# Changing a nanobody at the surface of a BMC domain

A leucine on one strand of the target, ringed by side chains from the binder, was the landmark of this site. The target was a bacterial BMC domain-containing protein, and the binder was a nanobody (VHH). All structures and binding effects were predicted by computation, and none was measured experimentally.

Target sequence: MFALGFIETQGFTAVFEAIDSACKAANVEVIGKEKLGGGYVTVVIRGDVAAVKAAVEAGVAKVGGLGKLIAGHVIPRPSAAVLSLLPK

Starting nanobody: QVQLVESGGGLVQAGGSLRLSCAASGSVSAIFNMGWYRQAPGKERELVAAINGFVGSTYYADSVKGRFTISRDNAKNTVYLQMNSLKPEDTAVYYCAAKLLFLEDYYWGQGTQVTVSS

Structure prediction before any mutation:
């Protein structure tokens, strides 16, 4: 069972900064990126709950310092419907 | 899979308001985003507004910023589009759409007509 983390940024360039900071802060895996529209991009990460929380905090702080942060969120226990859609 | 049911369209005078609703059922916890598209006669369907189902952020097309507000009621799995200060240019069929996390395809509602008279 893994937790999920979401970091939404304005633009693709900022998403790379979010990923770099998140992965350096904790043992997490980037499992995908999703687009909302208007250039908004959400990176999705997974790992144990503590690692995901630390990674999202780091990524949010990095992207927020760049002025490109839209939102961050952690799901400690994703629903079965969400888990069924995760890549292997 | 997701089913979407739209309501709230109709005829309104310029400057008036309408509120569209889109109720979702099925695999609703996996919805990454929900939004509203519109299509006027002879034009391509365009994204009007969207809301991220996980973080709650919103996007608006420039043509509707400040006039339209997208919102979500998680308990009812329903997304709303509050349309204020309507203009004749807003006349279109409005479609609700949903995208599941990591799937490429969108689910679409049946569409609801919005007509703004001068």
């Amino acid at each position: 069972m893994f937790a999920l983390g979401f970091i939404e940024t304005q633009g693709f360039t900022a998403v790379f900064e979010a990923i770099d900071s998140a992965c350096k802060a904790a043992n997490v895996e980037v499992i995908g990126k999703e687009k909302l529209g208007g250039g908004y991009v959400t990176v999705v990460i997974r790992g144990d709950v503590a690692a995901v929380k630390a990674a999202v905090e780091a990524g949010v702080a990095k992207v927020g310092g760049l002025g490109k942060l839209i939102a961050g969120h952690v799901i400690p226990r994703p629903s079965a419907a969400v888990l069924s859609l995760l890549p292997k | 899979q997701v089913q979407l049911v739209e309501s709230g369209g109709g005829l309104v005078q310029a400057g008036g308001s309408l509120r569209l609703s889109c109720a979702a059922s099925g695999s609703v916890s996996a919805i990454f985003n929900m939004g509203w598209y519109r299509q006027a006669p002879g034009k391509e369907r365009e994204l009007v507004a969207a809301i991220n189902g996980f973080v709650g952020s919103t996007y608006y097309a420039d043509s509707v910023k400040g006039r339209f507000t997208i919102s979500r009621d998680n308990a009812k799995n329903t997304v709303y589009l509050q349309m204020n200060s309507l203009k004749p240019e807003d006349t279109a069929v409005y479609y609700c759409a949903a995208k599941l996390l990591f799937l490429e395809d969108y689910y679409w509602g049946q569409g609801t007509q919005v007509t703004v008279s001068s």

Residues are numbered sequentially along each chain, not by an antibody scheme. The landmark was the target's Leu36, near its strand residues Glu8, Glu34 and Thr42. The site extended to a helix bearing Ala81, Val82 and Leu85. Each round made one change to the best design so far and was judged against that design.

## Round 1: Phe102 to Thr

Changing Phe102 to Thr in CDR3 was expected to reduce affinity. The phenylalanine had lain against the target's Ile31, Gly32, Glu34, Val44, Leu86 and Pro87, with a backbone hydrogen bond to Glu34. The variant could not be placed reliably. Threonine was probably too small and polar for this largely hydrophobic patch.

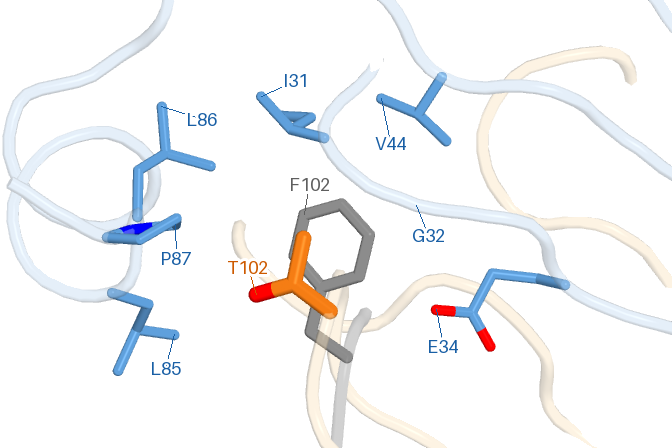
Phe102 to Thr near Ile31, Glu34, Val44, Leu86 and Pro87, with the old side chain gray, the new one orange and target residues blue. Dashes in these pictures mark polar contacts in a single prediction; the description keeps to bonds found in a majority of the models.

## Round 2: Leu103 to Ile

Leu103 to Ile, in CDR3, performed about the same in silico and was not kept. Both side chains touched the target's Leu85, which seemed indifferent to where the chain branched.

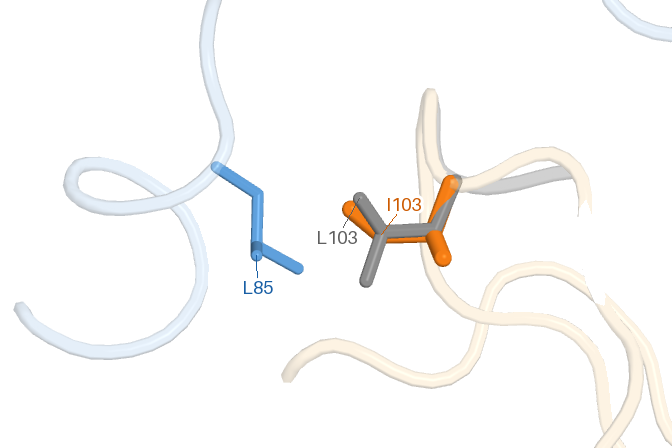
Leu103 to Ile beside the target's Leu85.

## Round 3: Phe32 to Arg

With Phe32 changed to Arg in CDR1, the design underperformed badly in silico. The ring had rested on the target's Glu34, Lys35 and Thr42, whereas the variant had no dependable binding geometry. Despite the nearby glutamate, a flat nonpolar face apparently suited this spot better than a flexible, positively charged chain.

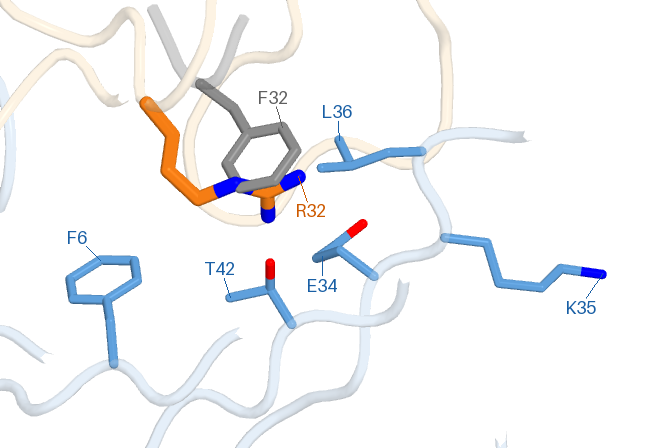
Phe32 to Arg near the target's Glu34, Lys35 and Thr42.

## Round 4: Asn52 to Phe

Asn52 to Phe, in CDR2, was expected to reduce affinity sharply. Asparagine had touched the target's Leu36 and hydrogen-bonded to Glu8 and Thr42. The model could not settle on a complex for the variant, plausibly because a bulky ring could make neither bond.

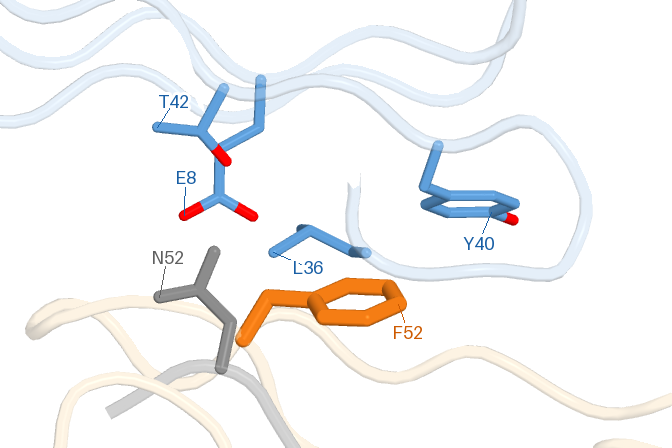
Asn52 to Phe near the target's Glu8, Leu36 and Thr42.

## Round 5: Leu103 to Gln

The Leu103 to Gln variant outperformed the starting design in silico and became the best design so far. Glutamine still touched the target's Leu85. Elsewhere, the binder's Asn33 gained a hydrogen bond to the backbone of target Leu36, while the binder's Ala30 lost contact with Leu85. Position 103 apparently did not need a hydrophobic residue, and the benefit may have been indirect.

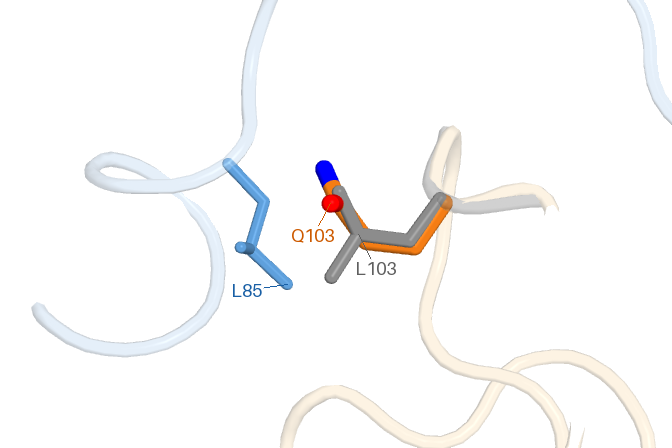
Leu103 to Gln beside the target's Leu85.

## Round 6: Ser57 to Tyr

A large loss of affinity was predicted for Ser57 to Tyr in CDR2. Serine had hydrogen-bonded to the target's Glu8, and the variant's placement was uncertain. Tyrosine also carries a hydroxyl, but probably held it too far out to preserve that bond.

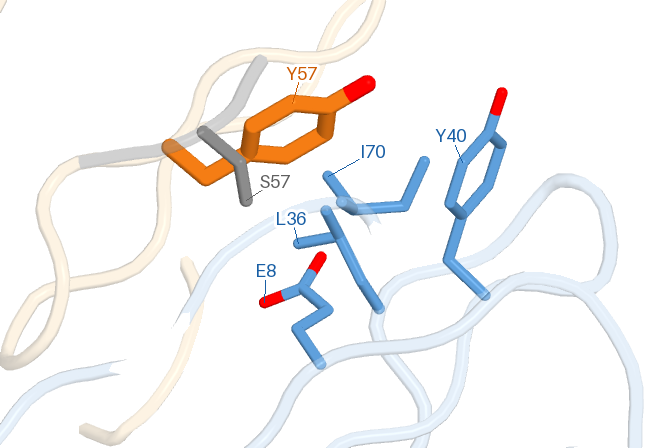
Ser57 to Tyr near the target's Glu8, Leu36, Tyr40 and Ile70.

## Round 7: Phe102 to Tyr

Phe102 to Tyr underperformed the best design so far by a wide margin in silico. Tyrosine kept the backbone bond to the target's Glu34 and still met Ile31, Gly32, Leu86 and Pro87, but no longer packed against Glu34 or Val44. The binder's Val55 and Tyr59 also lost contact with the target's His73 and Leu36, respectively. The added hydroxyl may have been hard to bury, shifting the ring.

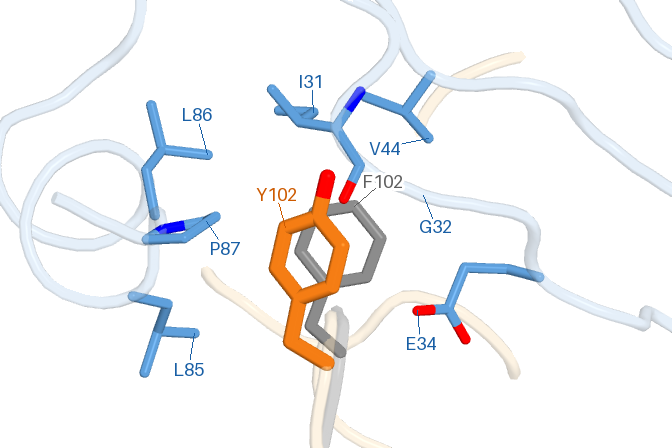
Phe102 to Tyr near the target's Ile31, Glu34, Val44, Leu86 and Pro87.

## Round 8: Tyr59 to Gln

Changing Tyr59 to Gln in CDR2 was expected to reduce affinity greatly. Tyrosine had covered the target's Leu36, Gly37 and Gly38. Glutamine touched Leu36 and Tyr40 and hydrogen-bonded to the Gly37 backbone, and the binder's Leu101 reached target Phe6. However, the binder's Asn33 lost its bond to Leu36, Ala50 left Leu36, and Phe32 left Lys35. The new hydrogen bond seemed a poor trade for a ring lying over glycines.

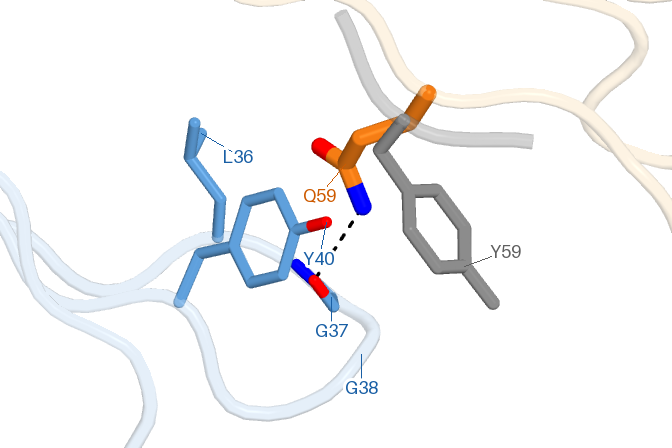
Tyr59 to Gln near the target's Leu36, Gly37, Gly38 and Tyr40.

## Round 9: Ser29 to Asp

Ser29 to Asp, in CDR1, was expected to enhance affinity and was carried forward alongside Gln103. A hydrogen bond to the target's Ser79 gave way to simple contact with that residue, so the contacts did not explain the gain.

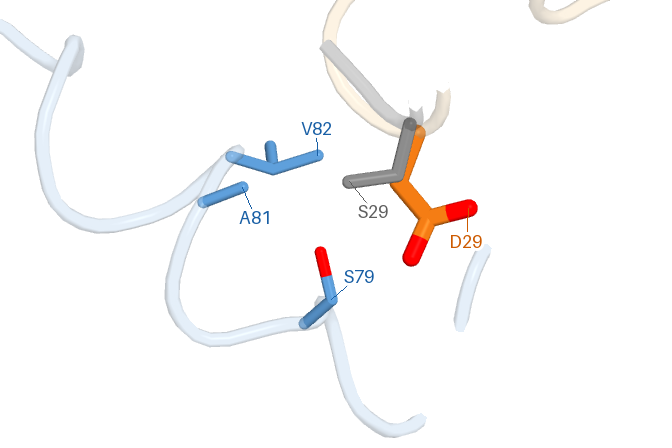
Ser29 to Asp near the target's Ser79, Ala81 and Val82.

## Round 10: Phe32 to Tyr

In silico, Phe32 to Tyr underperformed the best design so far. Tyrosine stayed against the target's Glu34 and Thr42 and added a hydrogen bond to Thr42, but lost Lys35. The binder's Val55 also parted from target Glu8. As with arginine, added polarity seemed to fit less well than the plain ring.

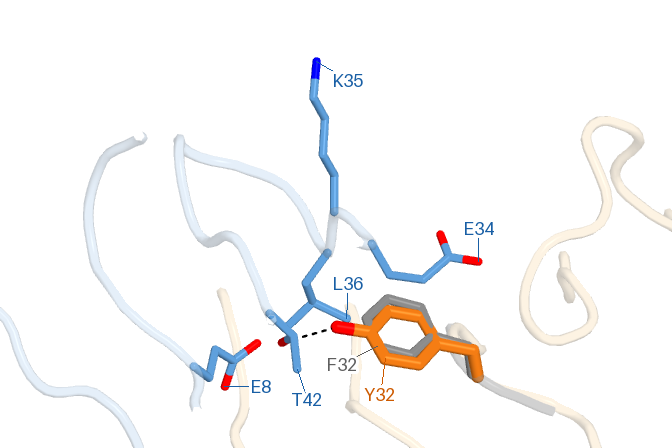
Phe32 to Tyr near the target's Glu8, Glu34, Lys35 and Thr42.

## Round 11: Leu101 to Phe

Predicted affinity fell steeply with Leu101 to Phe in CDR3. Leucine had touched the target's Glu34, while phenylalanine reached Leu4, Phe6, Val44, Val82 and Leu86. In CDR1, however, Ala30 lost target Val82, Phe32 lost Lys35, and Asn33 lost its bond to Leu36. The ring found hydrophobic partners but may have wedged the neighboring loop away.

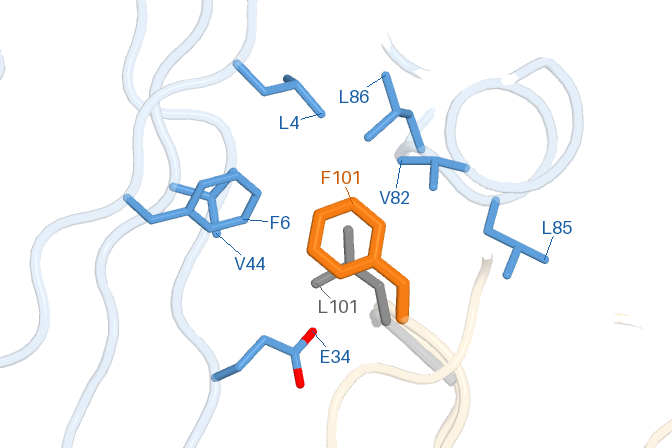
Leu101 to Phe near the target's Leu4, Phe6, Glu34, Val44, Val82 and Leu86.

## Round 12: Asn33 to Lys

Asn33 to Lys, in CDR1, strongly outperformed the best design so far in silico and joined Asp29 and Gln103. Like asparagine, lysine touched the target's Leu36 and hydrogen-bonded to its backbone. The binder's Phe32 now touched Leu36 too. Lysine's longer aliphatic chain may have improved the fit around that leucine, though this small difference hardly explained so large a gain.

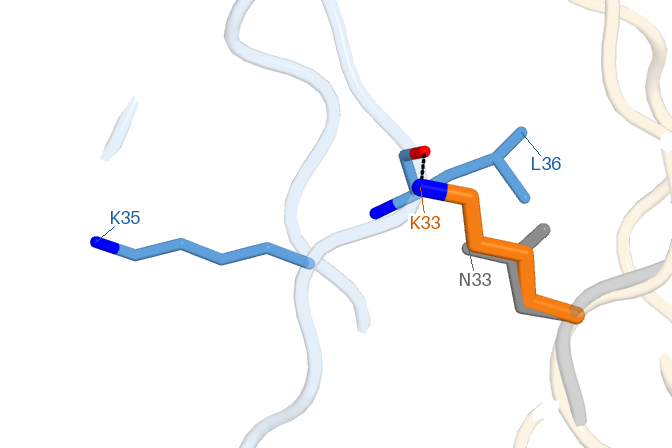
Asn33 to Lys beside the target's Lys35 and Leu36.

## Round 13: Phe54 to Leu

The CDR2 change Phe54 to Leu was expected to reduce affinity. Phenylalanine had spanned the target's Phe6, Ile75 and Val82, but leucine reached only Phe6. The binder's Phe32 also lost target Thr42, and Val55 lost Glu8. This patch seemed to need the ring's reach as well as its hydrophobicity.

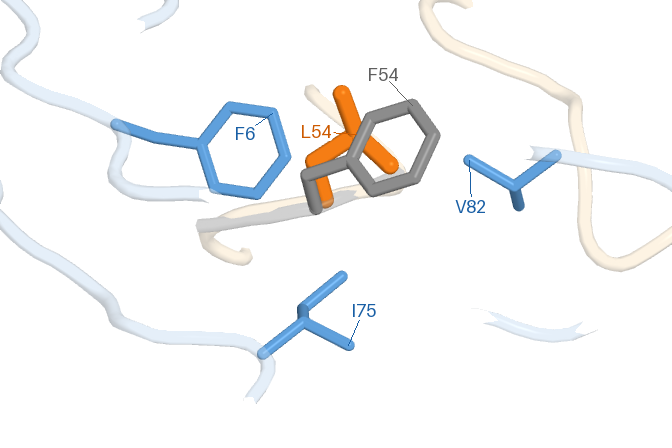
Phe54 to Leu near the target's Phe6, Ile75 and Val82.

## Round 14: Phe102 to Gly

Phe102 to Gly underperformed in silico. The backbone bond to the target's Glu34 survived, but all the ring's packing vanished. The binder's Leu101 gained target Leu86, Ala30 traded Ala81 for Leu85, and Val55 lost Glu8. Together with threonine and tyrosine, glycine suggested that this patch preferred an unsubstituted phenyl ring.

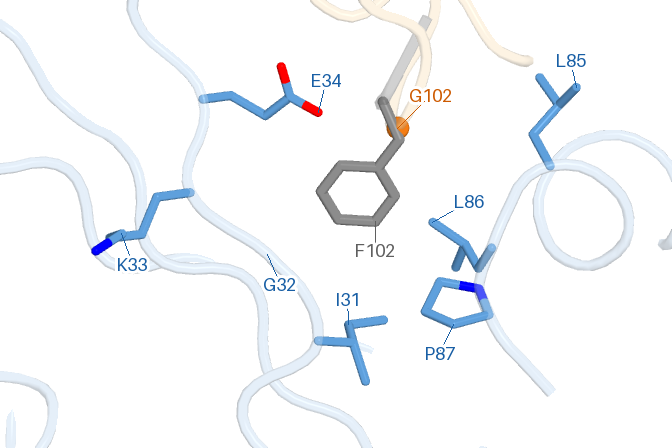
Phe102 to Gly near the target's Ile31, Gly32, Glu34, Leu86 and Pro87.

## Round 15: Ala30 to Val

Lower affinity was expected from Ala30 to Val in CDR1. Valine kept alanine's contacts with the target's Ala81 and Val82 and added Leu85, but the binder's Leu100 lost Leu85. The larger side chain may merely have displaced a neighbor from the helix.

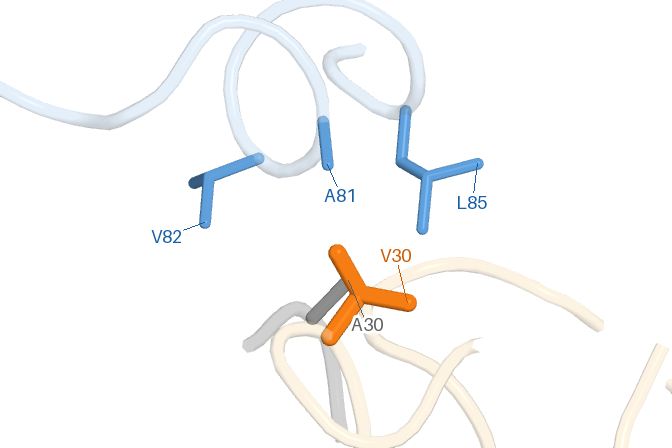
Ala30 to Val beside the target's Ala81, Val82 and Leu85.

## Round 16: Leu101 to Trp

The Leu101 to Trp variant underperformed severely in silico. Leucine had only grazed the target's Glu34, Val44, Val82, Leu85 and Leu86, and tryptophan yielded no trustworthy complex. As with phenylalanine, the space was probably too tight for an aromatic ring.

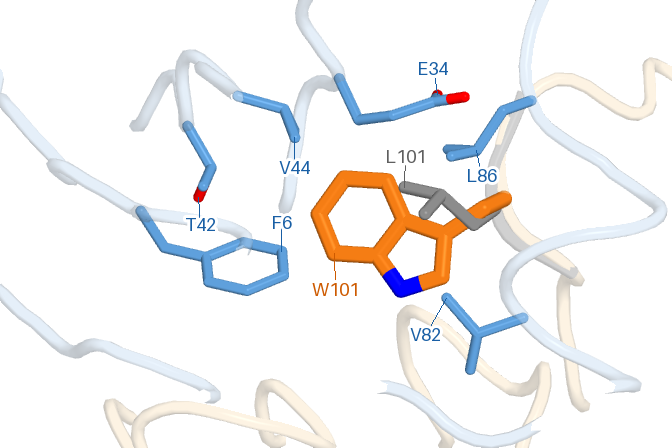
Leu101 to Trp near the target's Phe6, Glu34, Val44, Val82 and Leu86.

## The resulting design

The best design overall combined Ser29 to Asp, Asn33 to Lys and Leu103 to Gln. It far outperformed the starting nanobody in silico, and its interface was predicted with confidence.

Final nanobody: QVQLVESGGGLVQAGGSLRLSCAASGSVDAIFKMGWYRQAPGKERELVAAINGFVGSTYYADSVKGRFTISRDNAKNTVYLQMNSLKPEDTAVYYCAAKLLFQEDYYWGQGTQVTVSS

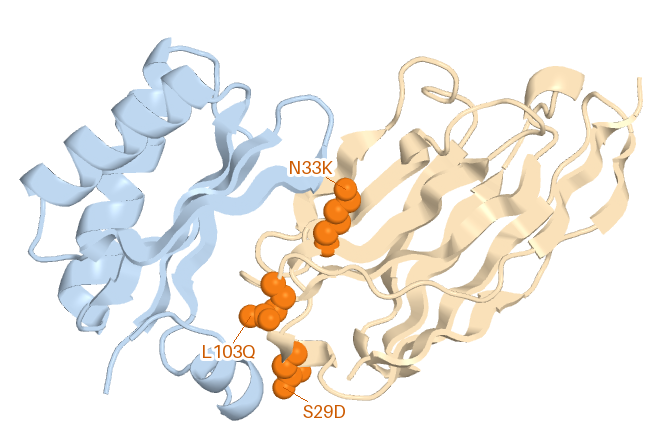
The whole final complex, with the target pale blue, the binder pale orange and the side chains that differ from the start as orange spheres.

## What this target wants from a binder

The predictions favored plain phenylalanine rings at binder positions 102, 54 and 32, facing the target's Ile31–Val44–Leu86 patch, its Phe6–Ile75–Val82 patch and its Glu34–Leu36 stretch, respectively. Around the target's Leu36, they favored Lys33 bonding to the backbone and Tyr59 covering the adjacent glycines. The target's Glu8 suited the small hydrogen-bonding side chains of Asn52 and Ser57. The binder's Lys99 formed a salt bridge to Glu34, but was never varied.

Near the target's helix, the predictions favored a small Ala30 and polar Asp29 and Gln103. They disfavored aromatic bulk at binder positions 52, 57 and 101, added polarity at 32 and 102, and removal of the rings at 54, 59 and 102. A new hydrogen bond or hydrophobic contact tended not to help when neighboring residues lost their own contacts.